The binder covered a mostly helical patch on a bacterial 2-haloacid dehalogenase. There, a leucine and an isoleucine offered nonpolar surface among glutamines and positively charged side chains, with a tyrosine, a proline and a serine on a neighbouring loop. Every structure and outcome described here was computed, and none was measured.

Target sequence: MKAIRGLFFDVGGTVFDWKNTARENIEKLAKQHGEAIDSEAFAVDWRNQMFKVHTQVRQGNLPWMNSDDMHLRALEKMKAEHPLLTHVDPVSLITSTWHRLKPFNGAPEAIDRLRTGYTVVVLTILSWESIVNSAKTAGVQWDGILSCEFLGYYKPSLQAYIKATGLLGLKPEESMMVAAHEGDLAAARQAGMHTAYVKVPEKDNMTEGFGEPEKVDFDIEAPDFETLCQKLQV

Starting minibinder, 73 residues: FDKERLARAKIRQVEAELGLTGEVSEEAFEEGVKLLLEELKGAKDADEFVDKADKRVRARLKEFREEKREEEQ

Backbone model:
């Protein structure tokens, strides 16, 4: 920990509560159009379909695209199964959801505290624009935002982690990946980074297309953001 | 940097990406690790090592996959 200089944060499902953000927005839109739907199931299906696109892009089976385009493709695949999508502009749904993510309680304050002792940046598969916009509306202040869309590699590719640390002028072993997802941390450890697991109030239960990891040892395991800050001595 | 850890991780990642999880024997995997480490002895840092490893591993596993498809026809 004393050698750690940079913290690299996963955000979707770690800092930002994407599932409840999406559920609430979809529920409001469904009511406006007189539709009775399971808004949580819609949100989960949407994210699952997006991760299928993400996997195809990493495999070279689809051209390179950012997460907004992946979410758009996901909605296109869902259109036949979800009548709501005949009423709602998919681009507007993406921007009103993924560009306005609500943070988990305690996360913005923890990020502020961590920035007193570390360089704190995002490392995310989500689009640069969506996280810039979400950080602004959520009041989360990062030292920087590294989106895989401009790194040229998506997590869990080793290059995503290694290139991210290099952009900050750090070695992987001077860097710590922070996430609520075991697969992200497993990949970061393989890239040579330190790892911190932070438990969130409502886990999204997504594998994020990373697959099922082997047992993963974490350098830090924190039940909440307050404990994370304490263990990182801020 | 740990060249062996990166080599092992990269091979397994490419196997999964190409739909070959569980298709490569442990003997072939270990031989691939040895070959990769020998071929990339001179890599100066993790970034160079992983970029070159990805290219070599991907080429070999695509060839392996094509050979398996032809045998299954």
């Amino acid at each position: 920990m004393k050698a750690i200089r940079g913290l690299f944060f996963d955000v979707g499902g770690t800092v930002f509560d994407w599932k409840n953000t999406a559920r609430e927005n979809i529920e409001k839109l469904a009511k406006q159009h007189g539709e009775a739907i399971d808004s949580e199931a819609f949100a989960v299906d949407w994210r699952n379909q997006m991760f299928k696109v993400h996997t195809q892009v990493r495999q070279g089976n689809l051209p390179w695209m950012n997460s907004d385009d992946m979410h758009l493709r996901a909605l296109e695949k869902m259109k036949a199964e979800h009548p709501l999508l005949t009423h709602v502009d998919p681009v507007s749904l993406i921007t009103s959801t993924w560009h306005r993510l609500k943070p988990f309680n305690g996360a913005p304050e923890a990020i502020d505290r961590l920035r007193t002792g570390y360089t704190v940046v995002v490392l995310t598969i989500l689009s640069w624009e969506s996280i810039v916009n979400s950080a602004k509306t959520a009041g989360v202040q990062w030292d920087g935002i590294l989106s895989c869309e401009f790194l040229g590699y998506y997590k869990p590719s080793l290059q995503a982690y290694i290139k991210a640390t290099g952009l900050l002028g750090l070695k992987p072993e001077e860097s710590m990946m922070v996430a609520a997802h075991e697969g992200d941390l497993a990949a970061a450890r393989q890239a040579g980074m330190h790892t911190a697991y932070v438990k969130v109030p409502e886990k999204d239960n997504m594998t994020e297309g990373f697959g099922e990891p082997e047992k993963v040892d974490f350098d830090i395991e924190a039940p909440d953001f307050e404990t994370l800050c304490q263990k990182l001595q801020v | 940097f740990d060249k062996e850890r990166l080599a092992r991780a990269k091979i397994r990642q490419v196997e999964a990406e190409l739909g070959l999880t569980g298709e490569v024997s442990e003997e072939a995997f270990e031989e691939g690790v040895k070959l990769l480490l020998e071929e990339l002895k001179g890599a100066k840092d993790a970034d160079e090592f992983v970029d070159k490893a990805d290219k070599r591993v991907r080429a070999r596993l695509k060839e392996f996959r094509e050979e398996k498809r032809e045998e299954e026809q």

Two binder helices met this surface. On helix 1, Arg5 hydrogen-bonded to the backbone of target Gln190, Leu6 lay against Ala191, and Ala9 touched Leu158 and Gln190. Further along, binder Lys10, Gln13 and Glu17 reached target residues 156 to 159, Arg58 and Gln59. From helix 3, Ala46, Asp47, Val50 and Asp51 engaged target Tyr153, Gln159, Ile162 and Lys163. Each variant was built from and compared with the reference, meaning the best design so far, and all swaps were in the binder.

## Variant 1: Arg5 to Tyr

Swapping arginine 5 to tyrosine was expected to hurt binding. Arginine had donated a hydrogen bond to the backbone of target Gln190, which a long, rigid phenol may have been poorly shaped to reproduce. The variant could not be placed reliably on the target, so its new contacts were unknown.

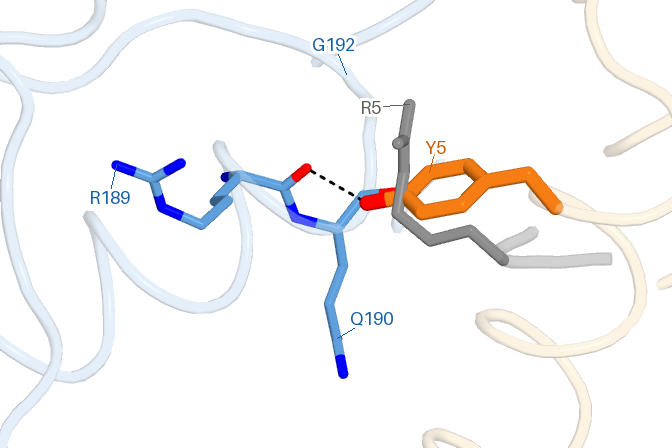
Arginine 5 (gray) to tyrosine (orange), with target Arg189, Gln190 and Gly192 in blue. Throughout, dashed lines are the polar contacts of just the one model drawn; the text counts only contacts that most of the models share.

## Variant 2: Arg5 to Pro

With arginine 5 changed to proline, predicted binding was reduced. No dependable pose emerged. Proline cannot donate a hydrogen bond to target Gln190 or to its own helix, so it probably both removed a contact and disturbed helix 1.

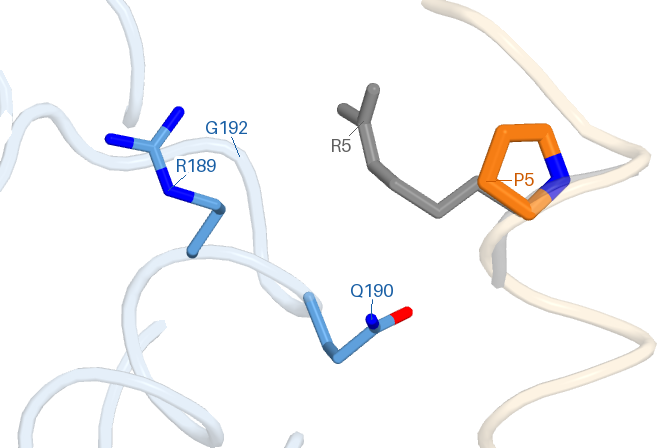
Arginine 5 to proline, laid onto the reference pose near target Arg189, Gln190 and Gly192.

## Variant 3: Glu15 to Leu, Glu66 to Arg

The pair of glutamate 15 to leucine and glutamate 66 to arginine was predicted to bind worse. Neither glutamate, on helices 1 and 3 respectively, had kept regular contact with the target, and the variant's placement was uncertain. The contacts did not explain this loss.

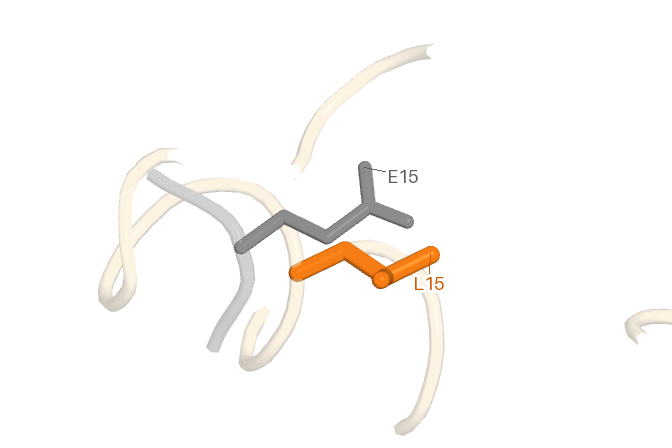
Glutamate 15 to leucine, with no target residue close enough to draw.

## Variant 4: Glu17 to Ile

Changing glutamate 17 to isoleucine greatly reduced predicted binding. This helix 1 glutamate had formed a salt bridge with target Arg58, while its backbone hydrogen-bonded to target Gln59. The variant found no clear position on the target. A likely cause was that isoleucine, being nonpolar, offered the arginine no opposite charge.

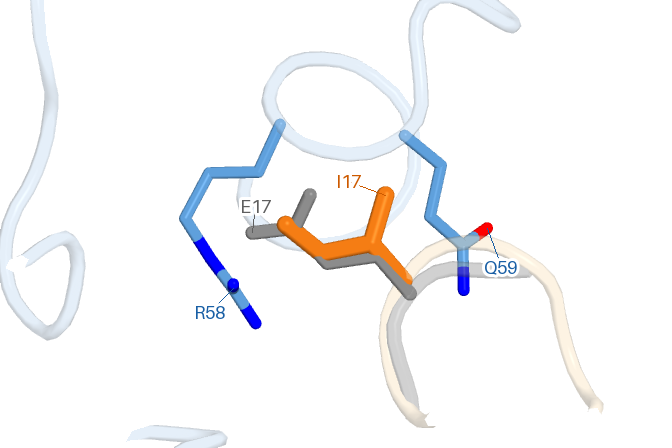
Glutamate 17 to isoleucine, overlaid on the reference pose beside target Arg58 and Gln59.

## Variant 5: Ala46 to Asp

The variant taking alanine 46 to aspartate was expected to be a much weaker binder. On helix 3, the small alanine had rested against target Ile162. Pressing a carboxylate against hydrocarbon costs it water and supplies no polar partner in return. That was a plausible penalty here, although the new complex was too uncertain to show it.

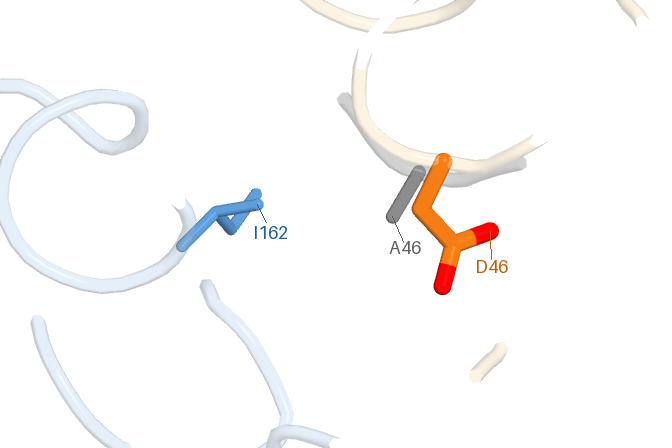
Alanine 46 to aspartate, laid onto the reference pose next to target Ile162.

## Variant 6: Leu6 to Glu

Swapping leucine 6 to glutamate was expected to hurt badly. Leucine had made a nonpolar contact from helix 1 to target Ala191. No trustworthy pose remained, but the result suggested another spot that was ill suited to a negative charge.

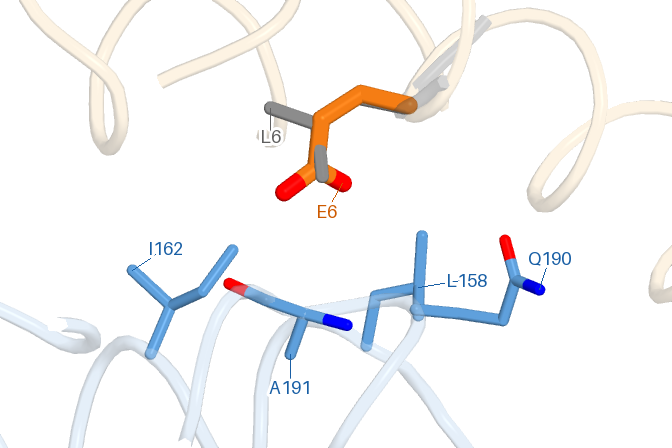
Leucine 6 to glutamate, set on the reference pose among target Leu158, Ile162, Gln190 and Ala191.

## Variant 7: Ala9 to Leu, Glu17 to Lys

Together, alanine 9 to leucine and glutamate 17 to lysine sharply reduced predicted binding. Leucine may have crowded the space where alanine met target Leu158 and Gln190, while lysine brought a like charge to the position that had paired with target Arg58. The binding arrangement was unresolved, and neither swap could be singled out.

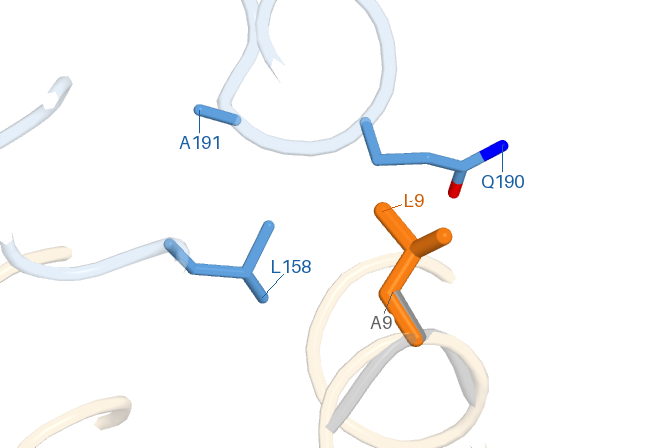
Alanine 9 to leucine, overlaid on the reference pose with target Leu158, Gln190 and Ala191.

## Variant 8: Glu17 to His

After a swap of glutamate 17 to histidine, the design was predicted to bind worse. Histidine can form hydrogen bonds but lacks the negative charge needed for a salt bridge with target Arg58. Its polarity might explain why the loss was milder than with isoleucine, though there was no reliable pose to check.

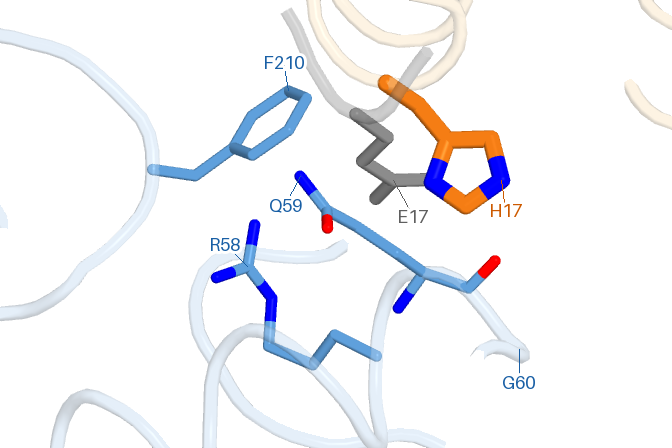
Glutamate 17 to histidine, with target Arg58, Gln59, Gly60 and Phe210.

## Variant 9: Leu6 to Tyr

Changing leucine 6 to tyrosine was expected to give a weaker binder. A broad, flat ring may have fitted less easily than leucine beside target Ala191, but its contacts could not be established. The setback was smaller than with glutamate, suggesting that bulk was less troublesome here than negative charge.

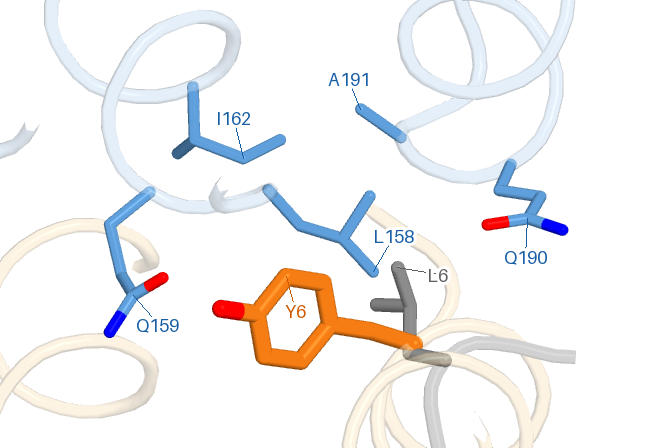
Leucine 6 to tyrosine, with target Leu158, Gln159, Ile162, Gln190 and Ala191.

## Variant 10: Arg5 to Lys, Ala9 to Lys

Predicted binding fell steeply on swapping arginine 5 to lysine and alanine 9 to lysine. Position 5, formerly bonded to the backbone of target Gln190, kept its charge. Position 9 acquired both length and charge where a methyl group had met target Leu158 and Gln190. The latter was the harsher change chemically, but the paired swaps and an unsettled pose left the cause open.

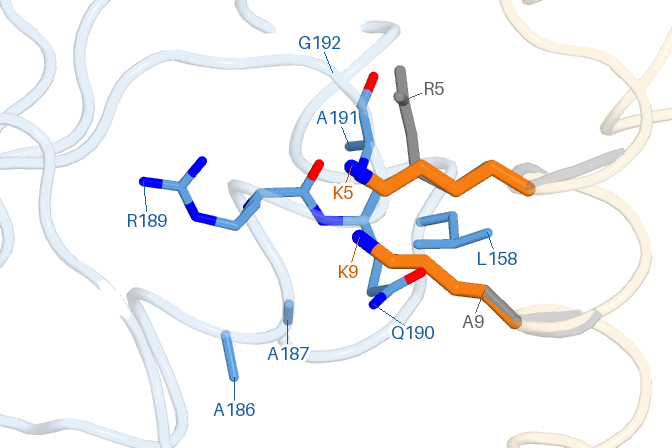
Arginine 5 and alanine 9 to lysine, laid onto the reference pose near target Leu158, Arg189, Gln190 and Ala191.

## Variant 11: Leu6 to Phe, Asp47 to Glu

A variant combining leucine 6 to phenylalanine with aspartate 47 to glutamate was predicted to bind far worse. Leucine had touched target Ala191, and aspartate had formed a salt bridge from helix 3 to target Lys163. Both swaps preserved broad chemical character while adding size, so either might have spoiled the fit. The modelled complex was too doubtful to say which.

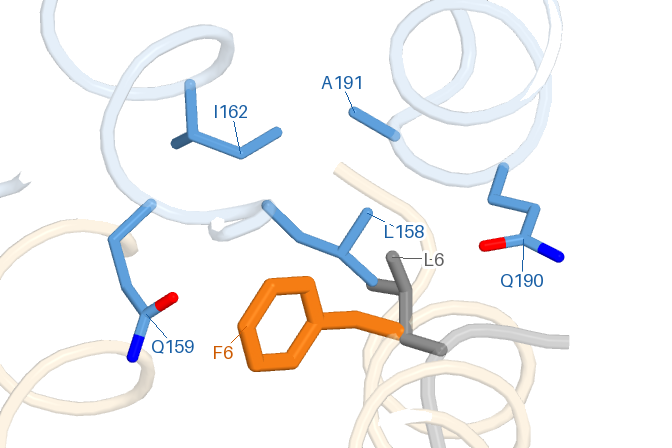
Leucine 6 to phenylalanine, with target Leu158, Gln159, Ile162, Gln190 and Ala191.

## Variant 12: Gln13 to Lys, Glu17 to Gln

Swapping glutamine 13 to lysine and glutamate 17 to glutamine was expected to hurt severely. Binder Gln13 had hydrogen-bonded to the backbone of target Pro156 and Leu158 while lying against Ser157. Its amide could both donate and accept hydrogen bonds, whereas a lysine side chain only donates. The other swap neutralized the partner of target Arg58. Either could have contributed, and no credible pose was found.

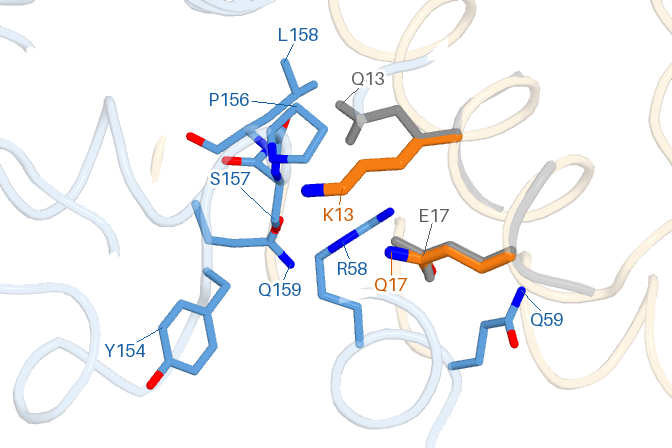
Glutamine 13 to lysine and glutamate 17 to glutamine, set on the reference pose by target Arg58, Gln59, Pro156, Ser157 and Leu158.

## Variant 13: Asp47 to Leu

With aspartate 47 changed to leucine, predicted binding was improved. The salt bridge to target Lys163 gave way to packing against target Tyr153, Gln159 and Lys163. Nearby, binder Asp51 also settled against target Tyr153.

Lysine and glutamine have polar tips but hydrocarbon stems, and alongside a tyrosine ring those stems can seat a nonpolar side chain. This broader contact apparently outweighed the lost charge pair. The variant replaced the starting design as the reference.

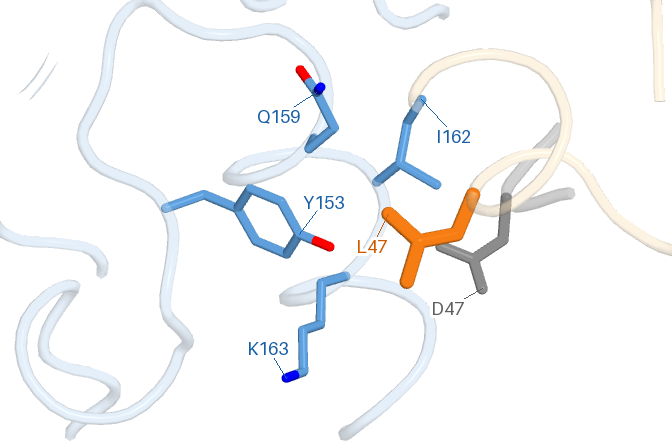
Aspartate 47 to leucine, with target Tyr153, Gln159, Ile162 and Lys163.

## Variant 14: Arg5 to His

Swapping arginine 5 to histidine was expected to help. In the reference carrying Leu47, the arginine's hydrogen bond had shifted to the backbone of target Arg189. Histidine bonded to the backbone of target Gln190 and also leaned against that residue.

Its compact ring seemed to combine a well-placed hydrogen-bonding group with a packing surface. Tyrosine holds its donor farther out, although it had been tried in a different background. His5 was carried forward with Leu47.

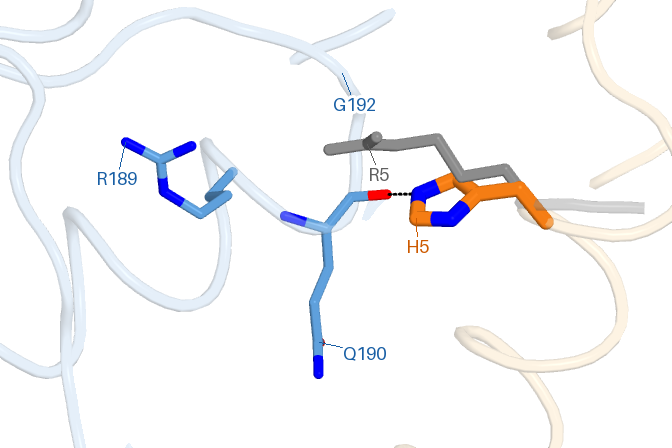
Arginine 5 to histidine, with target Arg189, Gln190 and Gly192.

## Variant 15: Leu35 to Arg, Leu36 to Ala

The variant with leucine 35 to arginine and leucine 36 to alanine was expected to be a stronger binder. Neither helix 2 position had a lasting contact with the target before or after. On helix 3, however, binder Asp54 gained a hydrogen bond to target Gln159. The swaps may have adjusted how the helices sat together, but their separate effects were unknown. Both joined the reference.

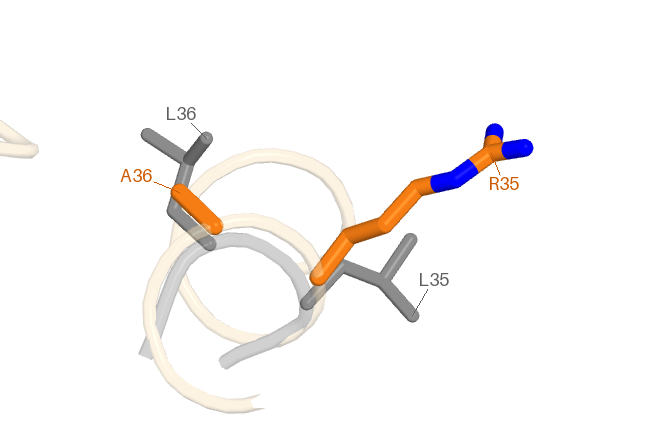
Leucine 35 to arginine and leucine 36 to alanine, with no target residue near enough to show.

## Variant 16: Asp51 to Pro

Changing aspartate 51 to proline greatly reduced predicted binding. Aspartate had both hydrogen-bonded to and packed against target Tyr153, whereas proline touched target Gln159. Binder Leu47 lost its own contact with that glutamine.

New packing by binder Ala46 on target Ile162, and by binder Asp54 on target Gln159, did not compensate. The missing hydrogen bond and strain from a proline within helix 3 were both plausible causes, and the swap was dropped.

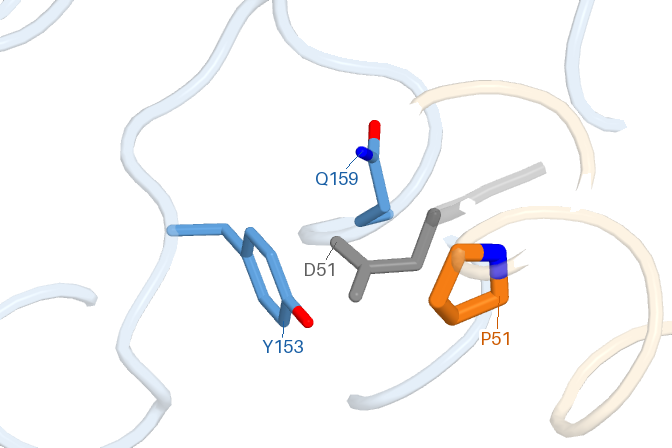
Aspartate 51 to proline, with target Tyr153 and Gln159.

## Variant 17: Glu26 to Gln

Swapping glutamate 26 to glutamine left predicted binding essentially unchanged. Neither side chain consistently reached the target from this helix 2 position, so removing the charge probably mattered little to the interface. The reference kept its glutamate.

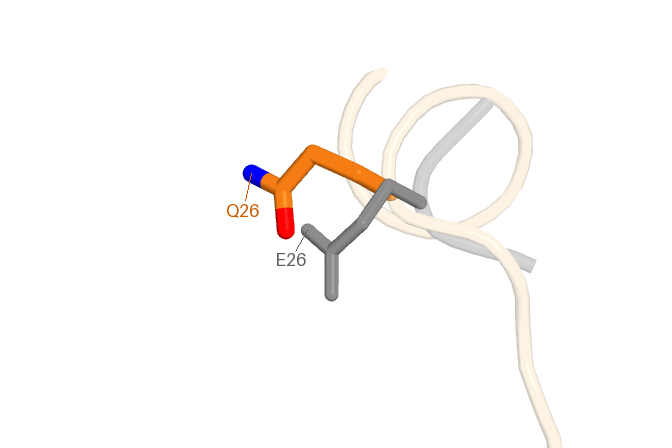
Glutamate 26 to glutamine, with no target residue close enough to appear.

## Variant 18: Gln13 to Asn, Leu47 to His

The combination of glutamine 13 to asparagine and leucine 47 to histidine was predicted to bind much worse. The shorter amide kept the hydrogen bonds to the backbone of target Pro156 and Leu158, but its packing moved from Ser157 to Leu158. Histidine touched only target Lys163, giving up leucine's contacts with Tyr153 and Gln159.

Binder Asp51 also stopped packing against target Tyr153, while binder Glu17 and Asp54 gained packing on target Arg58 and Gln159, respectively. Thinner coverage of the tyrosine was a reasonable explanation, but neither swap was tested alone. Neither was kept.

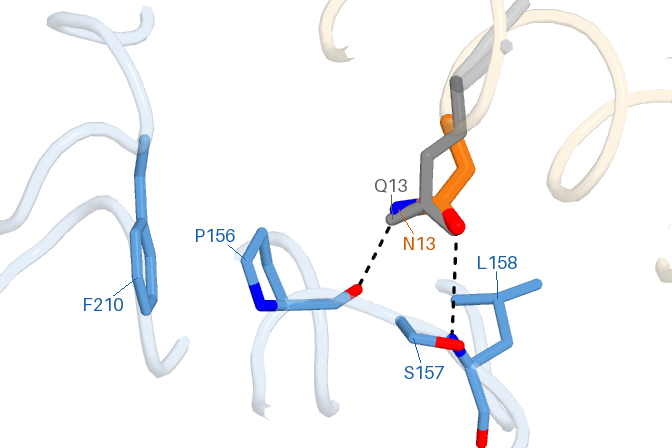
Glutamine 13 to asparagine, with target Pro156, Ser157, Leu158 and Phe210.

## What the predictions favored

The best design was variant 15, which carried arginine 5 to histidine, leucine 35 to arginine, leucine 36 to alanine and aspartate 47 to leucine. It was predicted to bind far better than the start, and its interface was modelled with confidence.

Final sequence: FDKEHLARAKIRQVEAELGLTGEVSEEAFEEGVKRALEELKGAKDALEFVDKADKRVRARLKEFREEKREEEQ

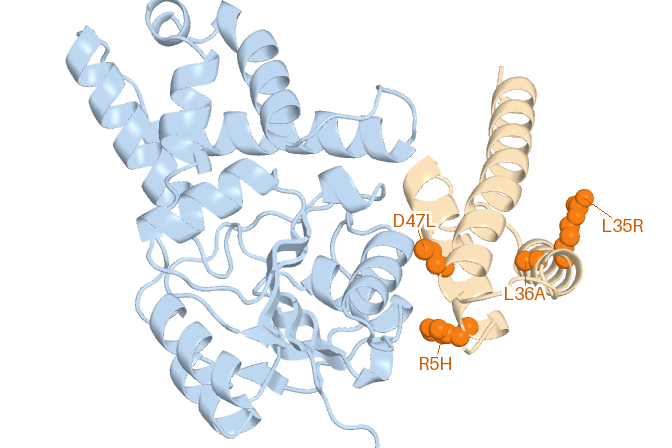
The whole final complex, with the target in pale blue, the binder in pale orange and side chains that differ from the start as orange spheres.

On binder helix 1, the predictions favored a compact hydrogen-bonding ring at position 5 and a small residue at 9, both against target Gln190. They also favored glutamine at 13 for the backbone of target Pro156 and Leu158, and a negative charge at 17 for target Arg58. The evidence for positions 9 and 13 came only from paired swaps. Binder Lys10 contacted target Leu158 and Gln159 but was never varied.

On helix 3, the favored pattern was a nonpolar leucine at 47 spanning target Tyr153, Gln159 and Lys163, with aspartate at 51 bonding to the tyrosine. Two untested binder residues completed that face: Val50 against target Gln159 and Ile162, and Asp54 bonded to Gln159. Away from the interface, binder Arg35 and Ala36 were favored as a pair.

The predictions argued against proline in the contacting helices, loss of the negative charge at 17, an aromatic ring at 6, and acidic side chains at 6 or 46, even though those last two positions made no regular target contact in the final design.